A phenylalanine in a loop near the N terminus stood out on the target, a multidrug transporter from Eubacteriales: side chains from two helices of an 87-residue minibinder gathered around its ring.

Target sequence: MNQFGYPESDWKLYKSKVADWQEGYMDKLCKEYIALLSSDKLPSDRFWELEKRIREDKRATGVVVTNSRSKMIDNILDLLHEGAVTLEDLSDFSEELQERIEFIYSGGYNNPDNCNRL

Starting binder: SEEELVNQIAAAVEKFKASGSEEDWEEVLALAKQFAEENKEKKIAEDIIEDVRKYKNAKPYDKDQLILQLFGELKDALMVIKERMAQ

Backbone model:
């Protein structure tokens, strides 16, 4: 266990994977942008909708992330919520980390009744 | 102190970000190495040095992400130092 409550090997594994997770997420976004630009809407509507989509999408952790040991779990939770990562993608991480993420993800992000327990 | 050194690294990174000069980058690296020698948290220090070295040759669009990552690591270092001092 490191000072942030998980094995240091999980941090090293995370650092090795996060860029590829982001590339997959941004590939999905680029395909959506292509569909937007190829639609039957007016060209001006497509142009300004694309600008708005990129501005909004830049807020996602799958697009812009701060990687540190203290942020790792929060980043993984964001990526799960955004669909950039699945629980299966975490199978190579320690059981301790998987259990902790699964507890938080099931209890906090996906269940509004738990948002008041903090 | 360790805390002063972390703050010096942060200031040196800001100076290098503004100037882009080799001299300012060498100052960042020198301070990071000094931190690694003096800091009991060797793994955080090793990551800081690794990221400083990556920054020099990073593509322009990766440089902003490395700066954010580096400040996150410096914040983690400060947190650990302050917790240890409070004991």
């Amino acid at each position: 266990m490191n000072q942030f409550g998980y094995p240091e090997s999980d941090w090293k594994l995370y650092k090795s994977k996060v860029a590829d997770w982001q590339e997959g997420y941004m590939d999905k976004l680029c395909k959506e942008y292509i569909a937007l630009l190829s639609s039957d809407k007016l060209p001006s509507d497509r142009f300004w909708e694309l600008e708005k989509r990129i501005r909004e999408d830049k807020r996602a952790t799958g697009v812009v992330v701060t990687n540190s040991r203290s942020k790792m779990i929060d980043n993984i939770l964001d990526l799960l919520h955004e669909g950039a990562v699945t629980l299966e993608d975490l199978s190579d991480f320690s059981e301790e980390l998987q259990e902790r993420i699964e507890f938080i993800y099931s209890g906090g992000y996906n269940n509004p009744d738990n948002c008041n327990r903090l | 102190s360790e805390e002063e050194l972390v703050n010096q690294i942060a200031a040196a990174v800001e100076k290098f970000k503004a100037s882009g000069s080799e001299e300012d980058w060498e100052e960042v690296l020198a301070l990071a190495k000094q931190f690694a020698e003096e800091n009991k948290e060797k793994k955080i220090a090793e990551d800081i040095i690794e990221d400083v070295r990556k920054y020099k040759n990073a593509k322009p669009y990766d440089k902003d992400q490395l700066i954010l990552q580096l400040f996150g690591e410096l914040k983690d270092a400060l947190m650990v130092i302050k917790e240890r001092m409070a004991q």

Every structure and every effect on binding described here was computed, and none was measured.

Target Phe4 lay against binder Ile44 on helix 3 and binder Asp76, Met79 and Val80 on helix 4. Helix 3 also faced target Glu8, Trp11, Lys15 and Arg69, while helix 4 followed the target from Val65 to Ser70. All changes were in the binder, and each mutant was compared with its parent, the best design up to that point.

## Mutant 1

Helix 4 received Gln65→Arg, Gln69→Ile and Met79→Leu. Gln65 had hydrogen-bonded to the backbone of target Val65, Gln69 had bonded to and rested against target Asn67, and Met79 had leaned on target Phe4.

The mutant scored below the starting design, which remained the parent. It could not be placed reliably on the target. Losing the glutamines' hydrogen bonds was a possible cause, but no single change could be blamed.

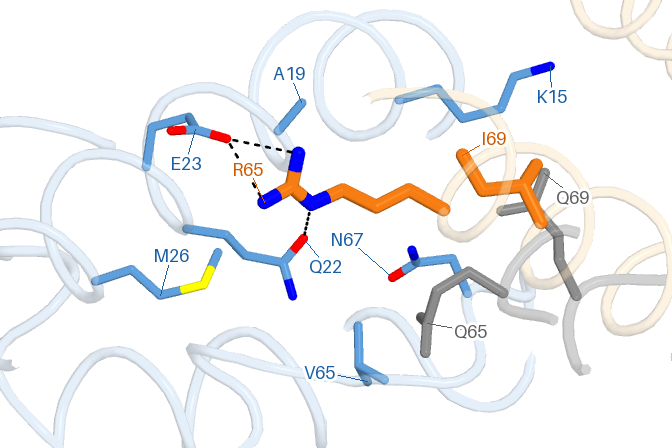
Gln65→Arg and Gln69→Ile near target Gln22, Val65 and Asn67, with old side chains in gray, new ones in orange and target residues in blue. These views use one predicted model apiece and draw its polar contacts as dashes; the description keeps to bonds found in a majority of the models.

## Mutant 2

Gly72→Leu, Asp76→Tyr and Val80→Leu enlarged three side chains on helix 4. Gly72 had grazed target Ser68, and Val80 had met target Gln3 and Phe4. Asp76 had lain against target Phe4 while hydrogen-bonding to the Ser70 side chain and the backbone of Arg69 and Ser70.

Together they were predicted to weaken binding. No dependable complex emerged, though the added bulk may have crowded the site or disrupted the aspartate's bonds.

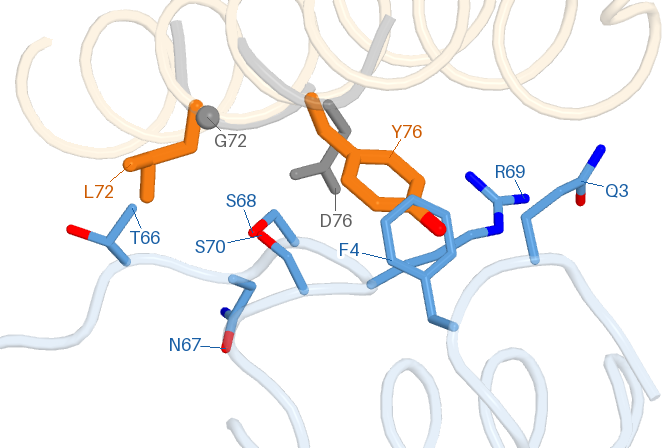
Asp76→Tyr and Gly72→Leu, overlaid on the parent's pose, with target Phe4, Ser68, Arg69 and Ser70.

## Mutant 3

Asp62→Lys reversed a charge on helix 4, at a position with no lasting target contact.

It scored far above the parent and was carried forward. Lys62 made no steady contact either. Binder Gln69 gained a hydrogen bond to the backbone of target Asn67, and binder Gln65 traded its bond to target Val65 for packing against Val64. These shifts hardly explained so large a gain; longer-range electrostatics may have contributed.

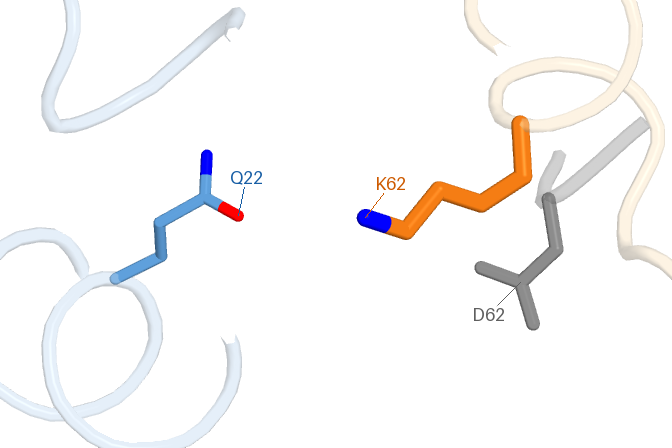
Asp62→Lys, shown with target Gln22.

## Mutant 4

Helix 3 took Ile44→Lys, Asp47→Ala and Glu50→Gln. Ile44 had brushed target Phe4 and Arg69. Asp47 had hydrogen-bonded to target Trp11 and formed salt bridges with Lys15 and Arg69, and binder Glu50 had also paired with that lysine.

Predicted binding fell sharply, and the model gave no trustworthy placement. Removing two acids and adding a base probably left the helix poorly matched to this positive patch.

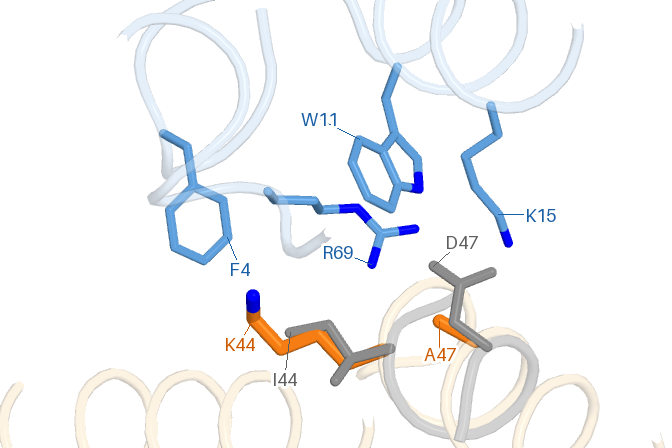
Asp47→Ala and Ile44→Lys, overlaid on the parent's pose, with target Phe4, Trp11, Lys15 and Arg69.

## Mutant 5

Gly72→Ser came with Asp76→Leu on helix 4. The glycine had just reached target Ser68, and the aspartate had touched target Phe4 and hydrogen-bonded to Arg69 and Ser70.

The pair scored far below the parent, with the binder's position unresolved. A leucine side chain cannot accept hydrogen bonds, which suggested the same loss as in mutant 2, although position 72 had changed both times.

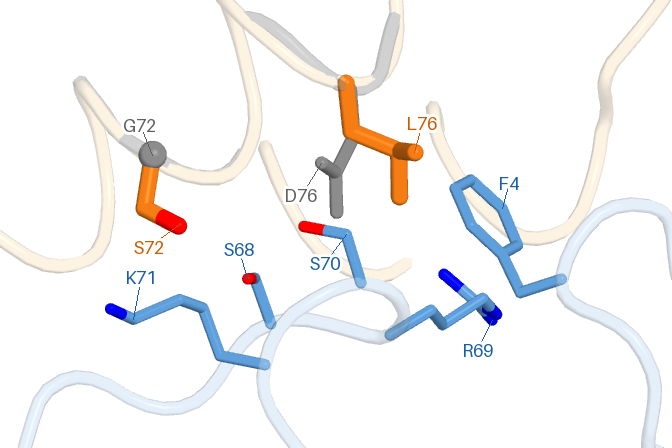
Asp76→Leu and Gly72→Ser, overlaid on the parent's pose, beside target Phe4, Ser68, Arg69 and Ser70.

## Mutant 6

Asp47→Gln altered the helix 3 partner of target Trp11, Lys15 and Arg69, while Gln69→Thr shortened the helix 4 residue bonded to target Asn67.

This combination was predicted to weaken binding greatly. Its contacts were too uncertain to read. Loss of the charge at position 47 was a plausible cause, but was not separated from the other change.

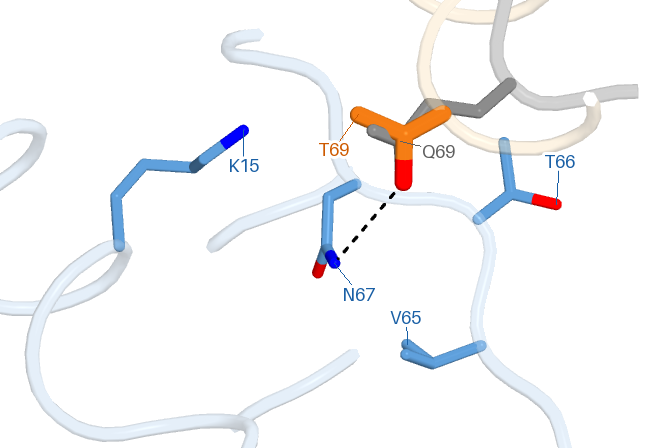
Gln69→Thr beside target Val65, Thr66 and Asn67.

## Mutant 7

Ile44→Asp placed an acid on helix 3 where isoleucine had lightly touched target Phe4 and Arg69.

The mutant scored far below the parent and yielded no convincing complex. Despite the nearby arginine, a carboxylate probably suited this spot poorly, since shedding water beside a phenyl ring is costly for a charged group.

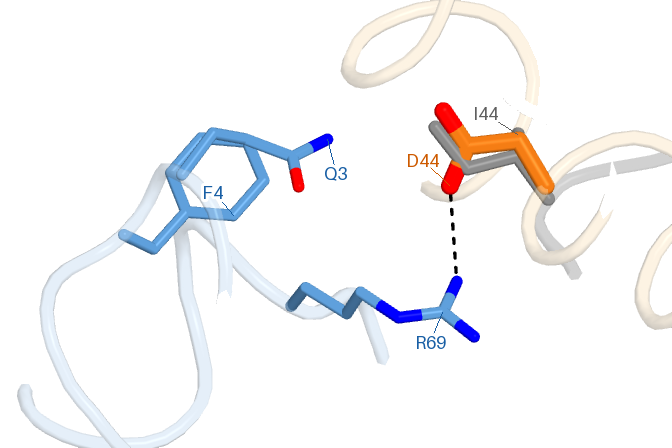
Ile44→Asp with target Gln3, Phe4 and Arg69.

## Mutant 8

Lys43→Asp on helix 3 accompanied Gln69→Ser on helix 4. Lys43 had rested against target Glu8, and Gln69 had bonded to both the side chain and the backbone of target Asn67.

The pair was predicted to strengthen binding greatly, and this mutant became the parent. Ser69 kept the backbone bond and the packing at target Asn67, while Asp43 lay against target Glu8 despite their like charges. Binder Gln65 left target Val64, hydrogen-bonded to Gln22 and the Val65 backbone, and packed against Val65. The smaller serine may have let helix 4 settle better, though neither change was tested alone.

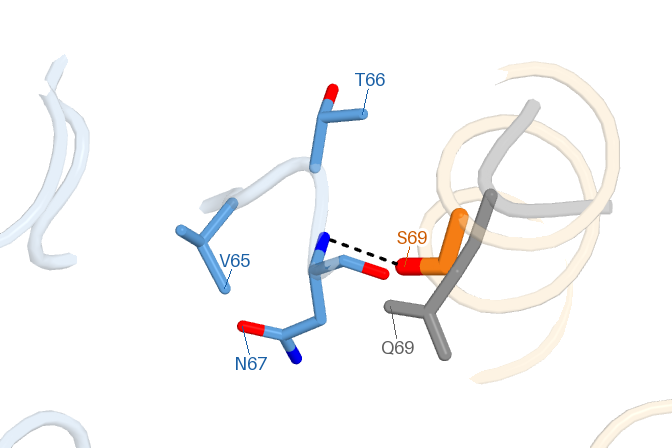
Gln69→Ser beside target Val65, Thr66 and Asn67.

## Mutant 9

Ile44→Tyr and Gly72→Phe added a ring to each contacting helix. Ile44 had lain against target Arg69, and Gly72 had skimmed target Thr66 and Ser68.

The result scored below the parent. Tyr44 met target Phe4 and Arg69, Phe72 met target Thr66 and Lys71, and binder Asp76 gained a bond to target Ser68. However, binder Val80 lost target Phe4, and binder Asp47 came near the like charge of target Glu8. The rings may have gained their contacts at the expense of the existing fit.

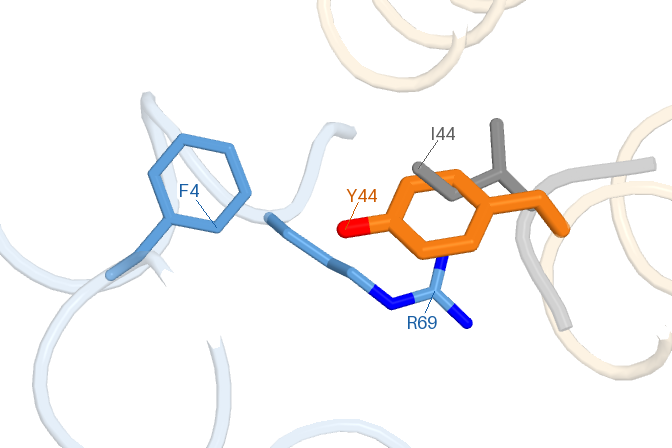
Ile44→Tyr with target Phe4 and Arg69.

## Mutant 10

Phe16→Leu on helix 1 and Asp64→Glu on helix 4 joined Asp43→Lys, a return to the starting residue. Only Asp43 had held a steady contact, against target Glu8.

This mutant scored above the parent and replaced it. Lys43 packed against target Glu8, Leu16 and Glu64 stayed out of regular contact, and binder Asp47 lost its salt bridge to target Lys15. Relief of repulsion at position 43 was a reasonable explanation, though the other changes could have contributed.

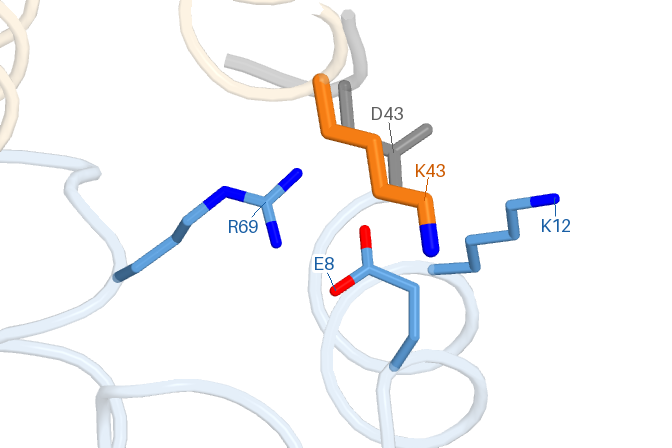
Asp43→Lys with target Glu8, Lys12 and Arg69.

## Mutant 11

The changes were Ile44→Trp, Gln65→Val and Val80→Tyr. Ile44 had touched target Phe4, Gln65 had bonded to target Gln22 and Val65, and Val80 had covered target Gln3 and Phe4.

Binding was predicted to be much weaker. Both new rings reached target Gln3, and the tryptophan also met target Arg69, but neither packed against Phe4. The new valine only grazed target Val64 and Val65. Binder Lys43 gained a salt bridge to target Glu8, while binder Glu41 lost its hydrogen bond to target Gln3. Lost polar bonds and poorer packing around Phe4 could both have mattered.

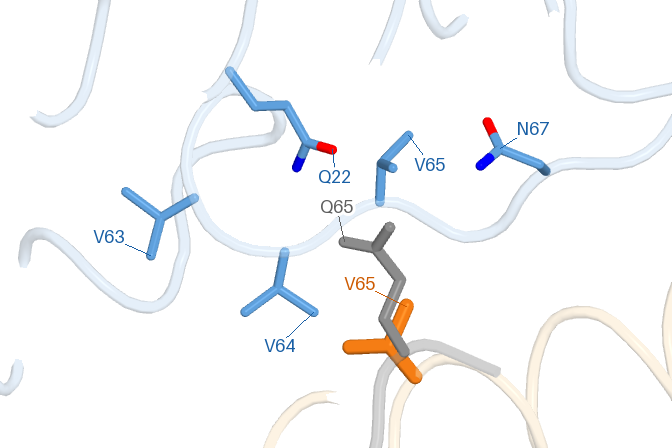
Gln65→Val near target Gln22, Val64 and Val65.

## Mutant 12

Gln65→His alone replaced the helix 4 amide that had bonded to target Gln22 and the Val65 backbone.

It scored far below the parent. Histidine rested against target Val64 and made neither bond. Although polar, its rigid ring apparently could not reproduce the reach and geometry of glutamine.

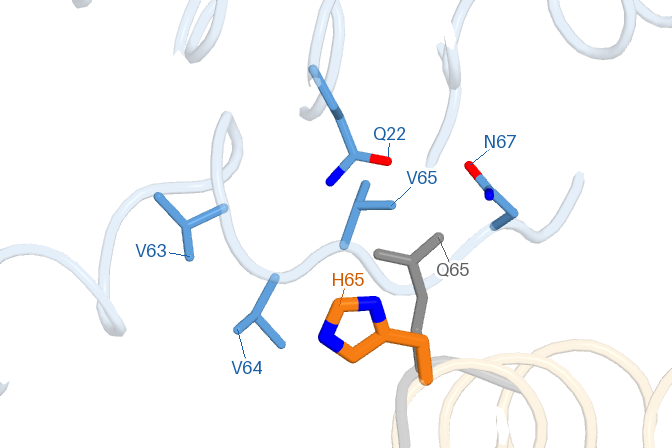
Gln65→His near target Gln22, Val64 and Val65.

## Mutant 13

Leu74→Ala trimmed a helix 4 residue that had no persistent contact with the target.

The mutant scored about level with the parent, which was kept. Alanine also stayed clear of the target, so the interface seemed indifferent to this loss of bulk.

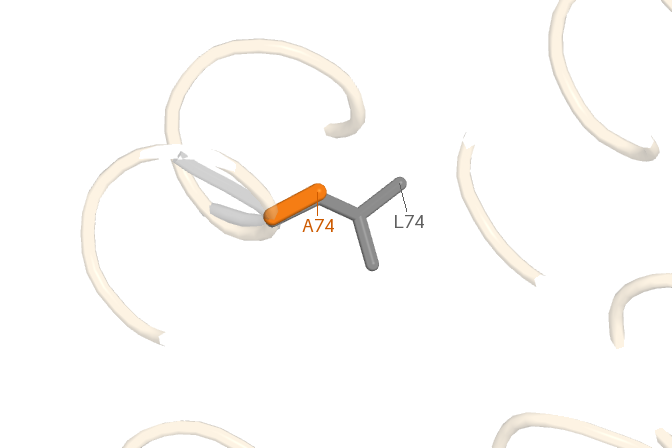
Leu74→Ala, with no target residue near enough to be drawn.

## Mutant 14

Leu68→Tyr and Val80→Ser both lay on helix 4. Leu68 had made glancing contact with target Val64 and Thr66, and Val80 had sat against target Gln3 and Phe4.

The changes were predicted to weaken binding. Tyr68 packed more fully against target Val64 and Thr66, and Ser80 hydrogen-bonded to target Gln3, which lost its bond to binder Glu41. Target Phe4 lost contact with binder positions 44 and 80, perhaps outweighing the gains.

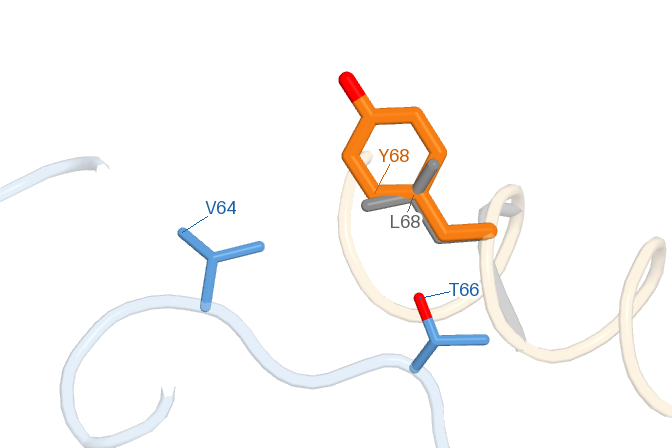
Leu68→Tyr with target Val64 and Thr66.

## Mutant 15

Ser69→Thr added a methyl group to the helix 4 residue that touched target Asn67 and bonded to its backbone.

Predicted binding was essentially unchanged, and the parent kept its serine. Threonine preserved both interactions, and binder Glu73 picked up contact with target Ser68. Either small hydroxyl side chain appeared to serve, pointing to Asp47→Gln as the likelier problem in mutant 6.

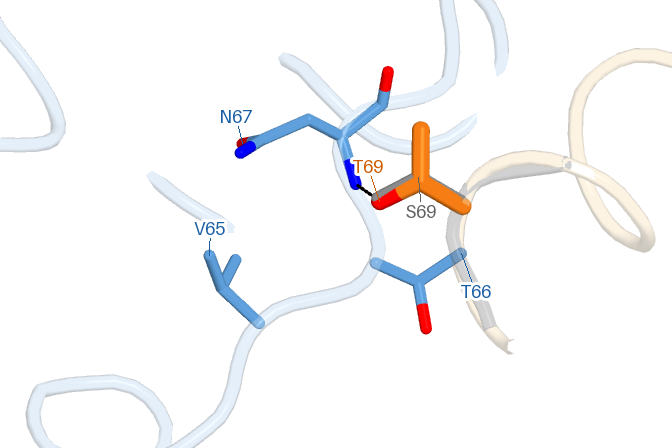
Ser69→Thr beside target Val65, Thr66 and Asn67.

## Mutant 16

Asp47→Val put a branched hydrocarbon on helix 3 in place of the acid that engaged target Trp11 and Arg69.

The mutant scored far below the parent. The binder shifted, the valine only brushed target Phe4, and binder Ile44 and Met79 both came away from that ring. Binder Asp76 also stopped packing against target Ser70. The polar bonds of Asp47 had probably held the wider interface in register.

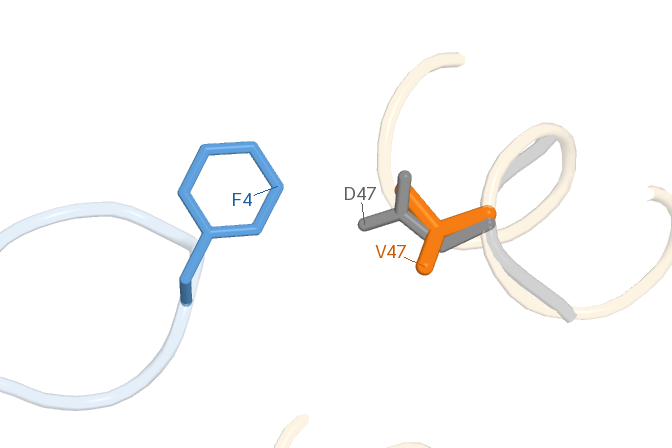
Asp47→Val near target Phe4, with the parent overlaid on the mutant's pose.

## Mutant 17

Glu50→Asp, Gln65→His and Ser69→Gly were combined. Glu50 had formed a salt bridge with target Lys15, Gln65 had bonded to target Gln22 and Val65, and Ser69 to target Asn67.

A large loss of binding was predicted, and no reliable arrangement was found. The histidine had been very costly alone and might have sufficed here, leaving the effects of the other two unknown.

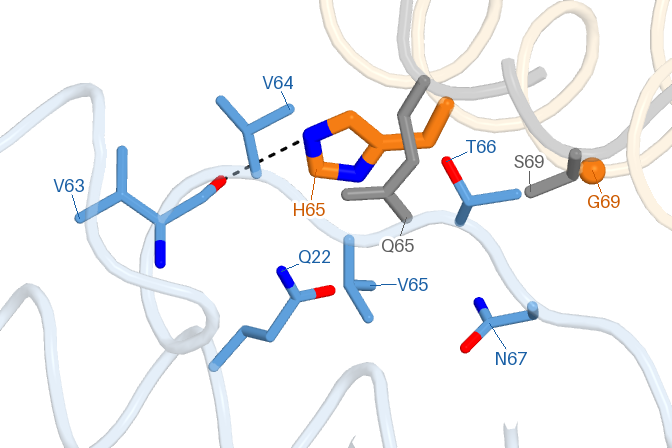
Gln65→His and Ser69→Gly near target Gln22, Val65 and Asn67.

## Mutant 18

Lys43→Glu was paired with Asp76→Gln. The lysine had touched target Glu8, and the aspartate had sat by target Phe4 while bonding to Arg69 and Ser70.

They scored far below the parent, without a credible bound structure. An acid at position 43 had been tolerated in mutant 8, so suspicion fell more on replacing the short, charged Asp76 with a longer, neutral amide.

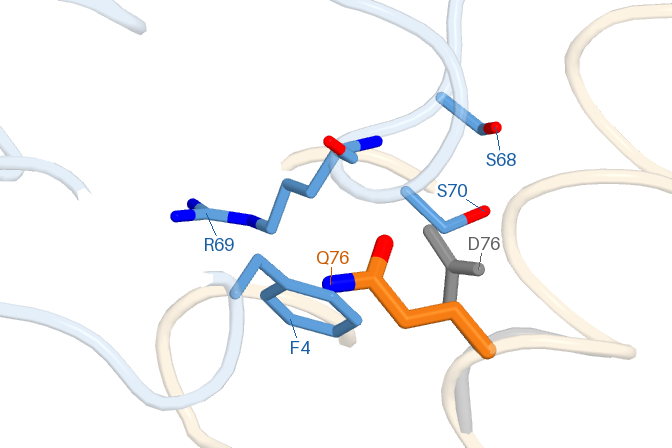
Asp76→Gln, overlaid on the parent's pose, with target Phe4, Ser68, Arg69 and Ser70.

## Mutant 19

Asp47→Asn kept the shape but removed the charge of the helix 3 residue that hydrogen-bonded to target Trp11 and paired with Arg69.

This change was predicted to weaken binding. Asparagine still lay against target Trp11 but made neither polar interaction. Binder Ile44 lost its packing with target Phe4, as did binder Asp76 with target Ser70. The drop was milder than with valine, suggesting that shape preserved part of the fit and the rest needed the carboxylate.

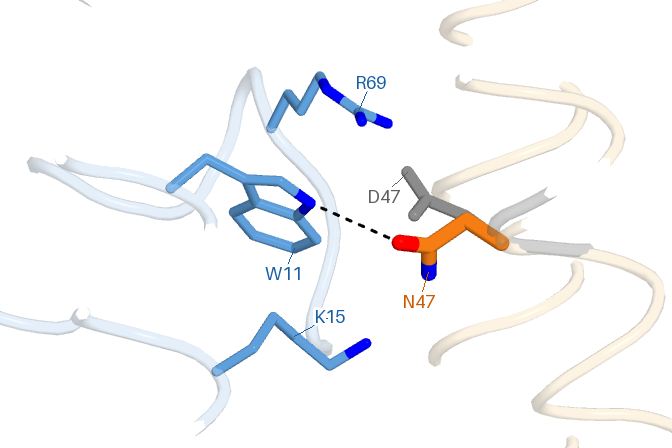
Asp47→Asn with target Trp11, Lys15 and Arg69.

## What the predictions favored

Mutant 10 was the best design overall. It carried Phe16→Leu, Asp62→Lys, Asp64→Glu and Gln69→Ser, scored far above the start, and had a confidently predicted interface.

Final binder: SEEELVNQIAAAVEKLKASGSEEDWEEVLALAKQFAEENKEKKIAEDIIEDVRKYKNAKPYKKEQLILSLFGELKDALMVIKERMAQ

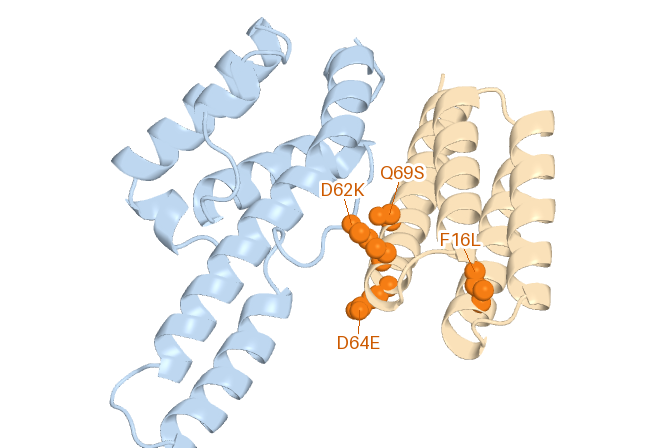
The whole final complex, with the target in pale blue, the binder in pale orange and side chains that differ from the start as orange spheres.

The predictions favored three polar anchors on the binder: aspartate at 47 for target Trp11 and Arg69, glutamine at 65 for target Gln22 and the Val65 backbone, and aspartate at 76 for target Ser70 and the adjoining backbone. Single changes supported the first two, whereas position 76 was only changed in company. Binder Ile44, Met79 and Val80 supplied medium-sized hydrophobic side chains around target Phe4.

Binder position 69 did equally well with serine or threonine against target Asn67, and lysine was strongly preferred to aspartate at binder position 62 despite making no steady contact. At the edges, the best binder kept Glu41, Lys43 and Glu50 opposite target Gln3, Glu8 and Lys15, respectively, though none was tested alone. The changes to avoid, as far as the predictions went, were replacing the anchors, putting a charge at 44, and combinations that added bulk at 44, 72 or 80 or drew packing away from target Phe4.